Designing a nanobody against a MarR family regulator

The target, a MarR family DNA-binding transcriptional regulator from Micrococcales: MTQPRWLDQEQQRHWRSLLEGCWSLFEALGRDLEEAAELSMNEYEVLVRLSESEDRALRMSALADQVVSSRSRLTHTVRRMESAGLVERRTSCDDGRGVDCVLTDAGYDRLVAAAPAHVESVRRRLVDVLTPEQLTAVGEAFERVTLELEADHQDE

The starting nanobody (VHH), the binder: QVQLVETGGGLVQTGGSLRLSCKASGRTFTIFTMGWFRQAPGKERDFVAKILWSDGSTTYADSVKGRFTISRDNASNMVYLLMNNLKPEDTAVYYCAARVYLDNPFGLFSLKDYWGQGTQVTVSS

Structure prediction before any mutation:
């Protein structure tokens, strides 16, 4: 029988630090953003993805592929944002069957207004806490992780 | 916008070699990966090779391992594919691909994919 390759003591220490640190970091970033801009991290991510898209619009399925949240949570998030006037959902122009999520001017203005506070939060909580060497190491490590996770998809 | 331009395709005999080049140019961007895909007539586009820009780590399709070598020149935003011991089944249009971070002031970047126009590689018997 094949035994799992258990993490050694040093690997386990780093794994625990990564897990707990990432969880705490994203919770703190979310609180800062909510306090400064009355946006959740999920809402902010949606605004960013739409702002970077052609015509400030994405098919809901494409948006779901690009965000971290599940499709069910994305639908709830988009509904709330639509009620707040930040986005609109409408029938896709291409085939009339899909639903597009479209960034409104108000949504774009909201994103622009929130960005300074979010960037300052990222600096305070992470970037300025690390040495330049540590930040580089973390960034490069997660590039390798992202590359490996993409290899699980046949599109890559 | 990022633009990719491939060069180096052509006709070569079985067992021969070709070197493809691709230059990425455009407004400010940071390359995450660059790579090569190929599409034979009537077939789907297949992965060939890619390189992680930050450290040069490479990944190859099984069908080309040991024969093809991907490399990069960071300073010029160039990626290369050295194809040795070419076989008729390597005949295809070869596409350069880049995955990049687009700069923005929002502190949460998206990865975007760009494709070249493709260059024909034909390997004769």
């Amino acid at each position: 029988m094949t035994q799992p390759r258990w993490l050694d003591q040093e690997q386990q220490r780093h794994w625990r630090s990564l897990l707990e640190g990432c969880w705490s970091l994203f919770e703190a970033l979310g609180r800062d953003l909510e306090e400064a801009a009355e946006l959740s991290m999920n809402e902010y991510e949606v605004l960013v993805r739409l702002s970077e898209s052609e015509d400030r619009a994405l098919r809901m399925s494409a948006l779901a592929d690009q965000v971290v949240s599940s499709r069910s949570r994305l639908t709830h998030t988009v509904r709330r944002m639509e009620s707040a006037g930040l986005v609109e959902r409408r029938t896709s122009c291409d085939d009339g069957r899909g639903v597009d999520c479209v960034l409104t001017d108000a949504g774009y203005d909201r994103l622009v207004a929130a960005a300074p506070a979010h960037v300052e939060s990222v600096r305070r909580r992470l970037v300025d806490v690390l040495t330049p060497e540590q930040l580089t190491a973390v960034g490069e490590a997660f590039e390798r992780v992202t590359l490996e996770l993409e290899a699980d998809h046949q599109d890559e | 916008q990022v633009q990719l331009v491939e060069t180096g395709g052509g006709l070569v005999q079985t067992g021969g070699s070709l070197r493809l080049s691709c230059k990425a140019s455009g407004r400010t961007f940071t390359i995450f990966t660059m790579g090569w895909f190929r599409q034979a007539p009537g077939k789907e586009r297949d992965f060939v090779a890619k390189i992680l820009w930050s450290d040069g780590s490479t990944t190859y399709a099984d069908s080309v391992k040991g024969r093809f070598t991907i490399s990069r020149d960071n300073a010029s935003n160039m990626v290369y594919l050295l194809m040795n011991n070419l076989k008729p089944e390597d005949t295809a249009v070869y596409y350069c691909a880049a995955r990049v971070y687009l700069d923005n002031p929002f502190g949460l970047f998206s990865l975007k994919d760009y494709w070249g126009q493709g260059t024909q590689v034909t390997v004769s018997s």

The site is mostly helical. The binder's CDR3 loop lies across target Y44, E45, V48, R49 and E52 and reaches target L111, V112, A115 and E150, while CDR1 and CDR2 face the stretch from target E143 to L147. Numbering is sequential along each chain, not an antibody scheme. All structures and binding effects here are computed, not measured. Substitutions are always in the binder, and each variant is built on and compared with the running best, initially the starting design.

1. Problem: What do F32L in CDR1 and L108F in CDR3 do together? Solution: The variant underperforms in silico and is dropped. Binder F32 rests against target E143 and T146, whereas the smaller leucine reaches only E143. The new ring at 108 trades target E45 for Y44 and H118, and binder F106 loses touch with target V48. Either substitution could be responsible.

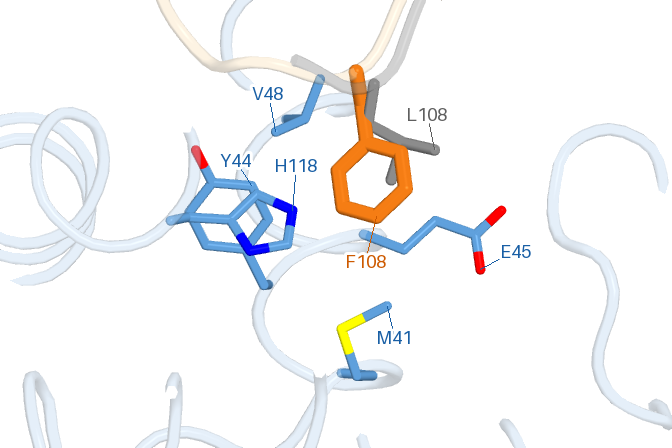
L108F with target M41, Y44, E45, V48 and H118; in close-ups the old side chain is gray, the new one orange and target residues blue. Only one of the repeated predictions is pictured each time, with dashes for its possible hydrogen bonds; only those that persist from model to model count as bonds in the text.

2. Problem: How do S57K in CDR2 and P105I and G107A in CDR3 fare? Solution: They are predicted to boost binding, and all three join the running best. Lysine gives up serine's hydrogen bond to target R144 and sits near that like charge, but lies along target R144 and L147 and forms a salt bridge with target E148. Alanine's methyl meets target V119, while isoleucine, like proline, only grazes the target. Binder K50 also gains a salt bridge with target E150. No single substitution can take the credit.

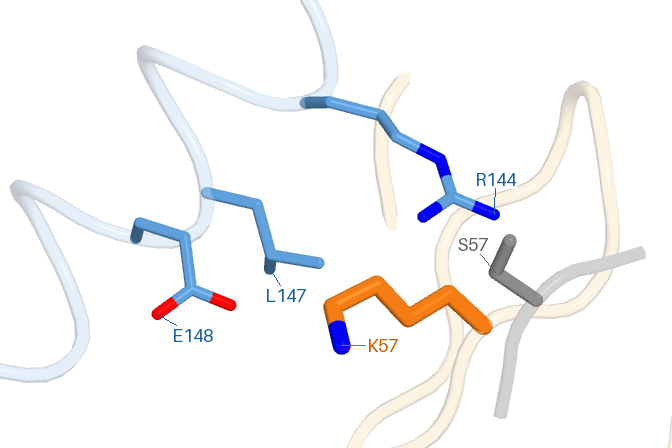
S57K with target R144, L147 and E148.

3. Problem: What follows from S54R in CDR2 with F109Y in CDR3? Solution: The pair is predicted to be harmful and is not kept. Arginine replaces serine's hydrogen bond to target E143 with salt bridges to target E140 and E143, while binder Y101 loses its hydrogen bond to E143. Tyrosine merely brushes target R49. Exposed salt bridges may repay little of the cost of shedding water and fixing a long side chain.

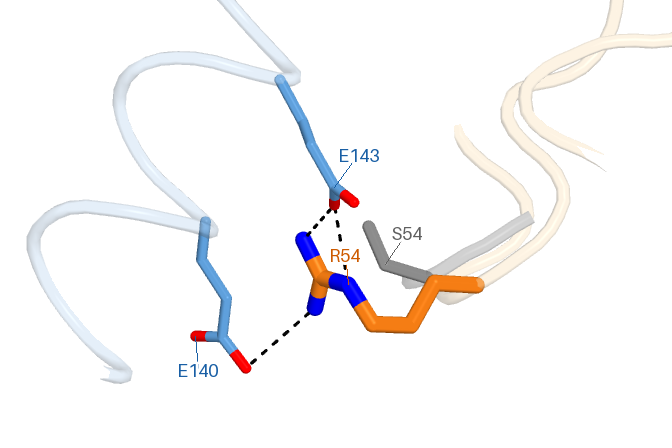
S54R with target E140 and E143.

4. Problem: What does K112Y in CDR3 do alone? Solution: It is predicted to be harmless, with no clear gain, so the running best stands. Lysine hydrogen-bonds to the backbone of target E52; tyrosine also bonds to E52 and leans on target R49 and Q66. Losses elsewhere, including the salt bridge from binder K57 to target E148, may offset this.

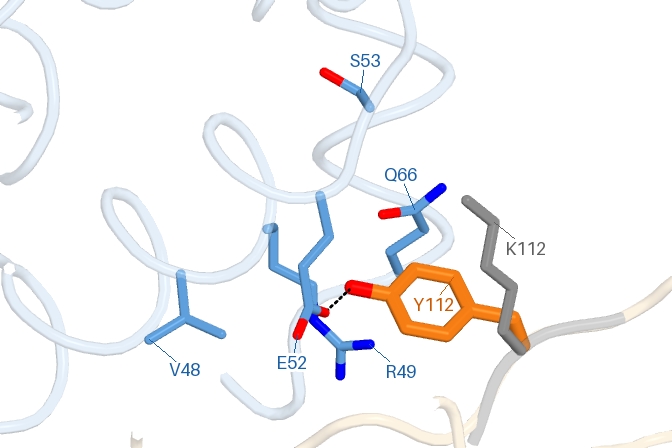
K112Y with target V48, R49, E52, S53 and Q66.

5. Problem: What happens with S110I in CDR3? Solution: The variant performs about as well in silico and is set aside. Serine already touches target R49, and isoleucine adds V48. That extra nonpolar contact seems to count for little.

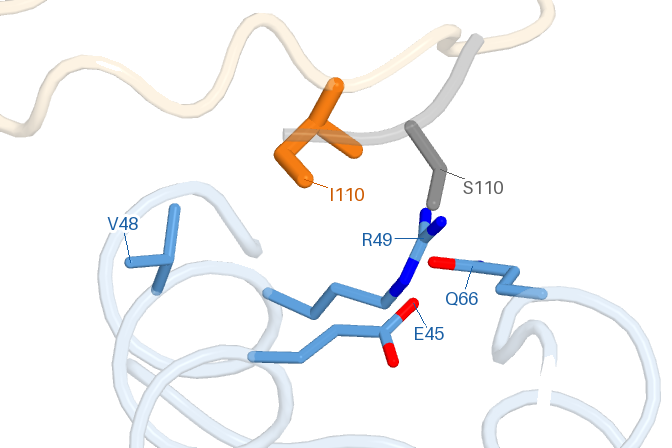
S110I with target E45, V48, R49 and Q66.

6. Problem: How do R99K and F109Y, both in CDR3, fare? Solution: They are predicted to diminish binding and are dropped. Lysine stays against target E150 but loses arginine's salt bridge, perhaps because it is shorter and lacks the broad guanidinium group. Position 109 gains a backbone hydrogen bond to target R49. F109Y also appears in variant 3, so it may share the blame.

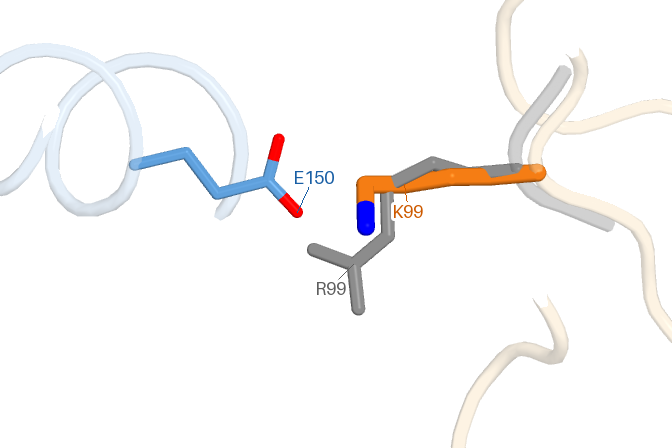
R99K with target E150.

7. Problem: What does L108F in CDR3 do alone? Solution: It outperforms the running best in silico and is carried forward. Leucine touches target Y44 and E45; the larger ring also reaches M41 and V48, plausibly filling this largely nonpolar patch better. Binder F109 now meets target E45 and V68, though binder K57 loses its salt bridge. This points to F32L as the liability in variant 1, although the background has since changed.

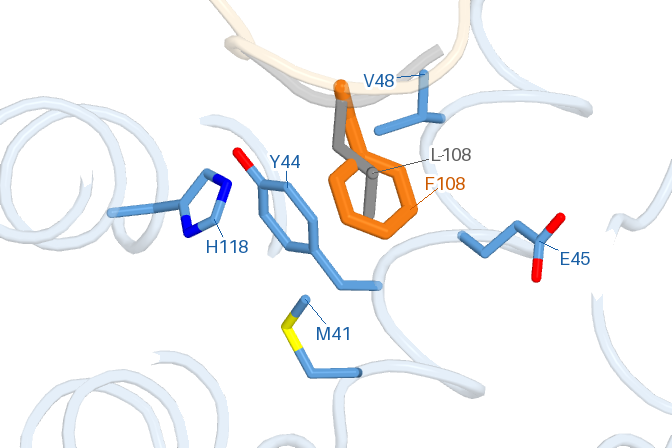
L108F with target M41, Y44, E45, V48 and H118.

8. Problem: What comes of S110K with K112Y in CDR3? Solution: The pair is predicted to be helpful and enters the running best. Serine only skims target E52, whereas lysine stretches along target R49 and Q66. Tyrosine goes beyond the old lysine's backbone bond, lying against target E52 and hydrogen-bonding to both it and R49. A few contacts elsewhere lapse. K112Y was neutral on an earlier background, so the gain may come from S110K or from the combination.

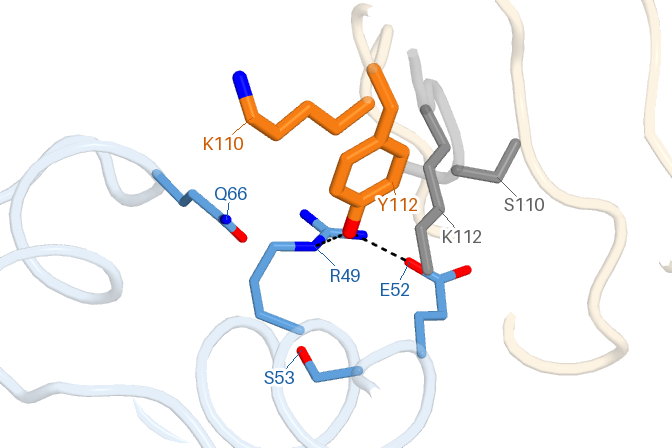
K112Y and S110K with target R49, E52, S53 and Q66.

9. Problem: What is the effect of T59L in CDR2? Solution: Predicted binding is essentially unchanged, and threonine stays. It has no stable contact with the target, while leucine reaches target L147. Binder F32, K50 and L52 already surround that residue, perhaps leaving little to gain.

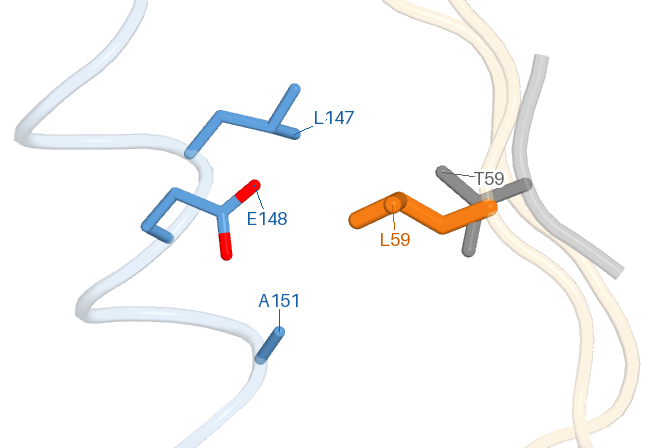
T59L with target L147, E148 and A151.

10. Problem: How does F32Y in CDR1 fare with R99S and N104H in CDR3? Solution: The variant underperforms badly in silico and is dropped. It cannot be placed reliably on the target, so its contacts are unknown. In the running best, binder F32 covers target E143, T146 and L147, binder R99 pairs with target E150, and binder N104 hydrogen-bonds to target E52. Disturbing any of these could matter.

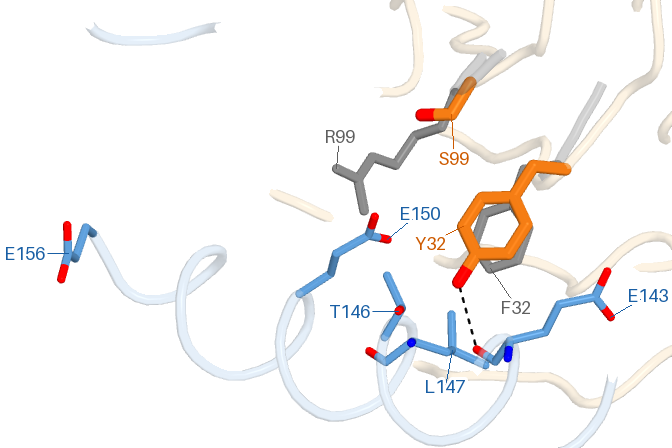
F32Y and R99S with target E143, T146, L147, E150 and E156.

11. Problem: What about F32Y in CDR1, K50H in CDR2 and N104D in CDR3? Solution: They are predicted to diminish binding sharply and are not kept. Again no trustworthy complex emerges. Histidine, shorter and mostly uncharged, is unlikely to preserve lysine's salt bridge to target E150, and aspartate would put a negative charge beside target E52. Both explanations are inferences, and F32Y may contribute too.

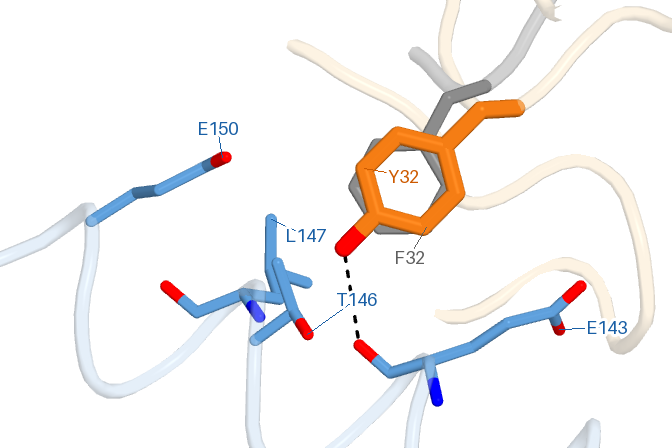
F32Y with target E143, T146, L147 and E150.

12. Problem: What do L102P and D113T in CDR3 do? Solution: The pair is predicted to be very harmful and is discarded. Leucine rests on target E52, which proline hardly reaches, and position 113 has no lasting contact either way. Binder F106 shifts from target V112 toward A115, and binder Y112 loses its hydrogen bond to target R49. Proline's rigid backbone may reshape the loop.

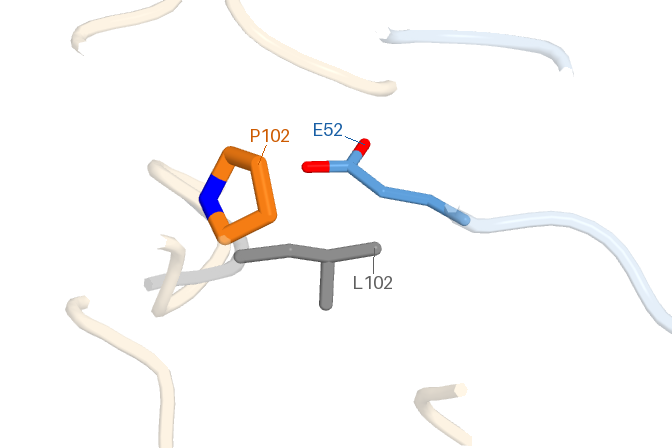
L102P with target E52.

13. Problem: How does F32Y in CDR1 combine with L102I and F108R in CDR3? Solution: The variant falls far below the running best in silico and is dropped. Tyrosine hydrogen-bonds to the backbone of target E143 and L147 but loses the packing against T146 and L147. Isoleucine lets go of target E52. Arginine brings a charge against target Y44 and V48 and gives up M41 and E45. Hydrogen bonds from binder A107 and Y112 also vanish. F32Y recurs in heavy losses, but never alone.

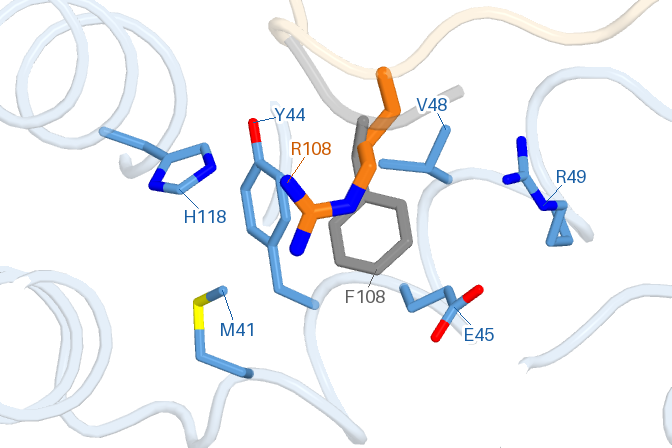
F108R with target M41, Y44, E45, V48, R49 and H118.

14. Problem: What results from T33N in CDR1, K57D in CDR2 and F106L in CDR3? Solution: A large loss of binding is predicted, and none is kept. No dependable binding geometry is found. Threonine's contacts are marginal, and aspartate might be expected to suit target R144. Binder F106, however, nestles among target Y44, V48, L111 and V112, which leucine may fill poorly. That makes F106L a plausible but unproven cause.

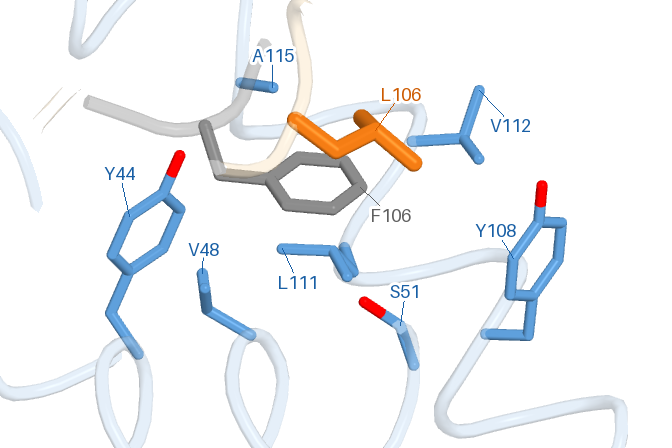
F106L with target Y44, V48, S51, Y108, L111, V112 and A115.

15. Problem: What does F108Y in CDR3 do alone? Solution: It underperforms by a wide margin in silico, so phenylalanine stays. Tyrosine keeps target M41, Y44 and E45, touches V48 and adds a hydrogen bond to E45. These contacts do not explain the loss. One possibility is that partly burying the hydroxyl costs more than its bond returns.

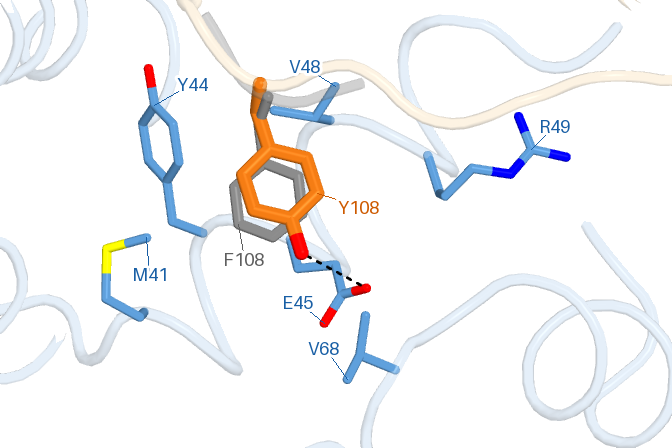
F108Y with target M41, Y44, E45, V48, R49 and V68.

16. Problem: How do L102R, A107Y and D113R in CDR3 fare? Solution: They are predicted to be harmless but no improvement, and the running best stands. Arginine at 102 keeps leucine's contact with target E52 and adds a hydrogen bond to its backbone. Tyrosine retains alanine's backbone bond to target H118 and touches V119. Position 113 still has no persistent contact. These positions appear to tolerate large side chains, at least together.

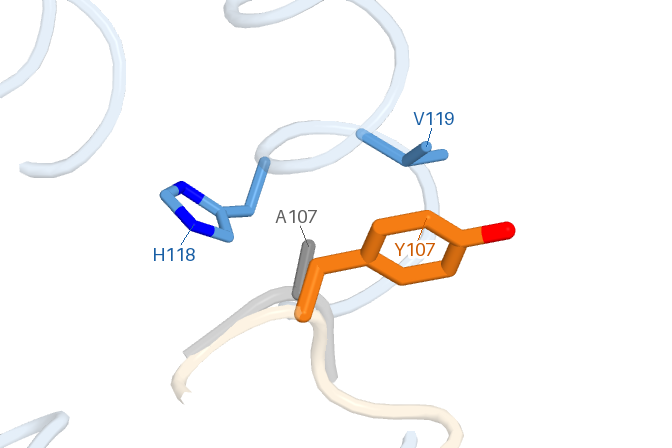
A107Y with target H118 and V119.

The overall best is variant 8, which carries S57K, P105I, G107A, L108F, S110K and K112Y. It far outperforms the starting design in silico, and its interface is modelled with confidence.

Its sequence: QVQLVETGGGLVQTGGSLRLSCKASGRTFTIFTMGWFRQAPGKERDFVAKILWSDGKTTYADSVKGRFTISRDNASNMVYLLMNNLKPEDTAVYYCAARVYLDNIFAFFKLYDYWGQGTQVTVSS

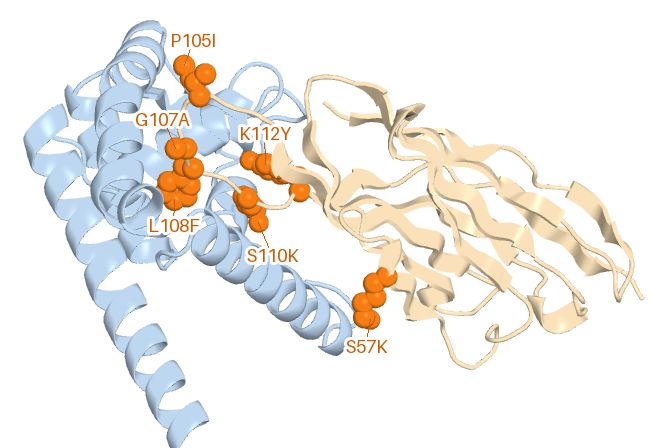
The whole final complex, with the target pale blue, the binder pale orange and side chains that differ from the start as orange spheres.

The predictions favor phenylalanine at binder 106 and 108, covering target M41, Y44, E45, V48, L111 and V112. The evidence is firmest at 108, where phenylalanine beats both leucine and tyrosine as single changes. Along target E143 to E150, they favor keeping binder F32 for packing, K50 and R99 as positive partners for target E150, and S54 and D55 as polar partners for target E143 and R144, though the evidence here comes from combined substitutions and modelled contacts.

Around target R49, E52 and Q66, the favored binder has a long lysine at 110, a hydrogen-bonding tyrosine at 112, asparagine at 104 and a side chain at 102 that reaches E52. Extra nonpolar bulk at binder 59 or 110 brings no predicted gain. The predictions argue against tyrosine at 108 and, less directly, against arginine there, proline at 102, tyrosine at 109, and replacing F32, R99 or F106.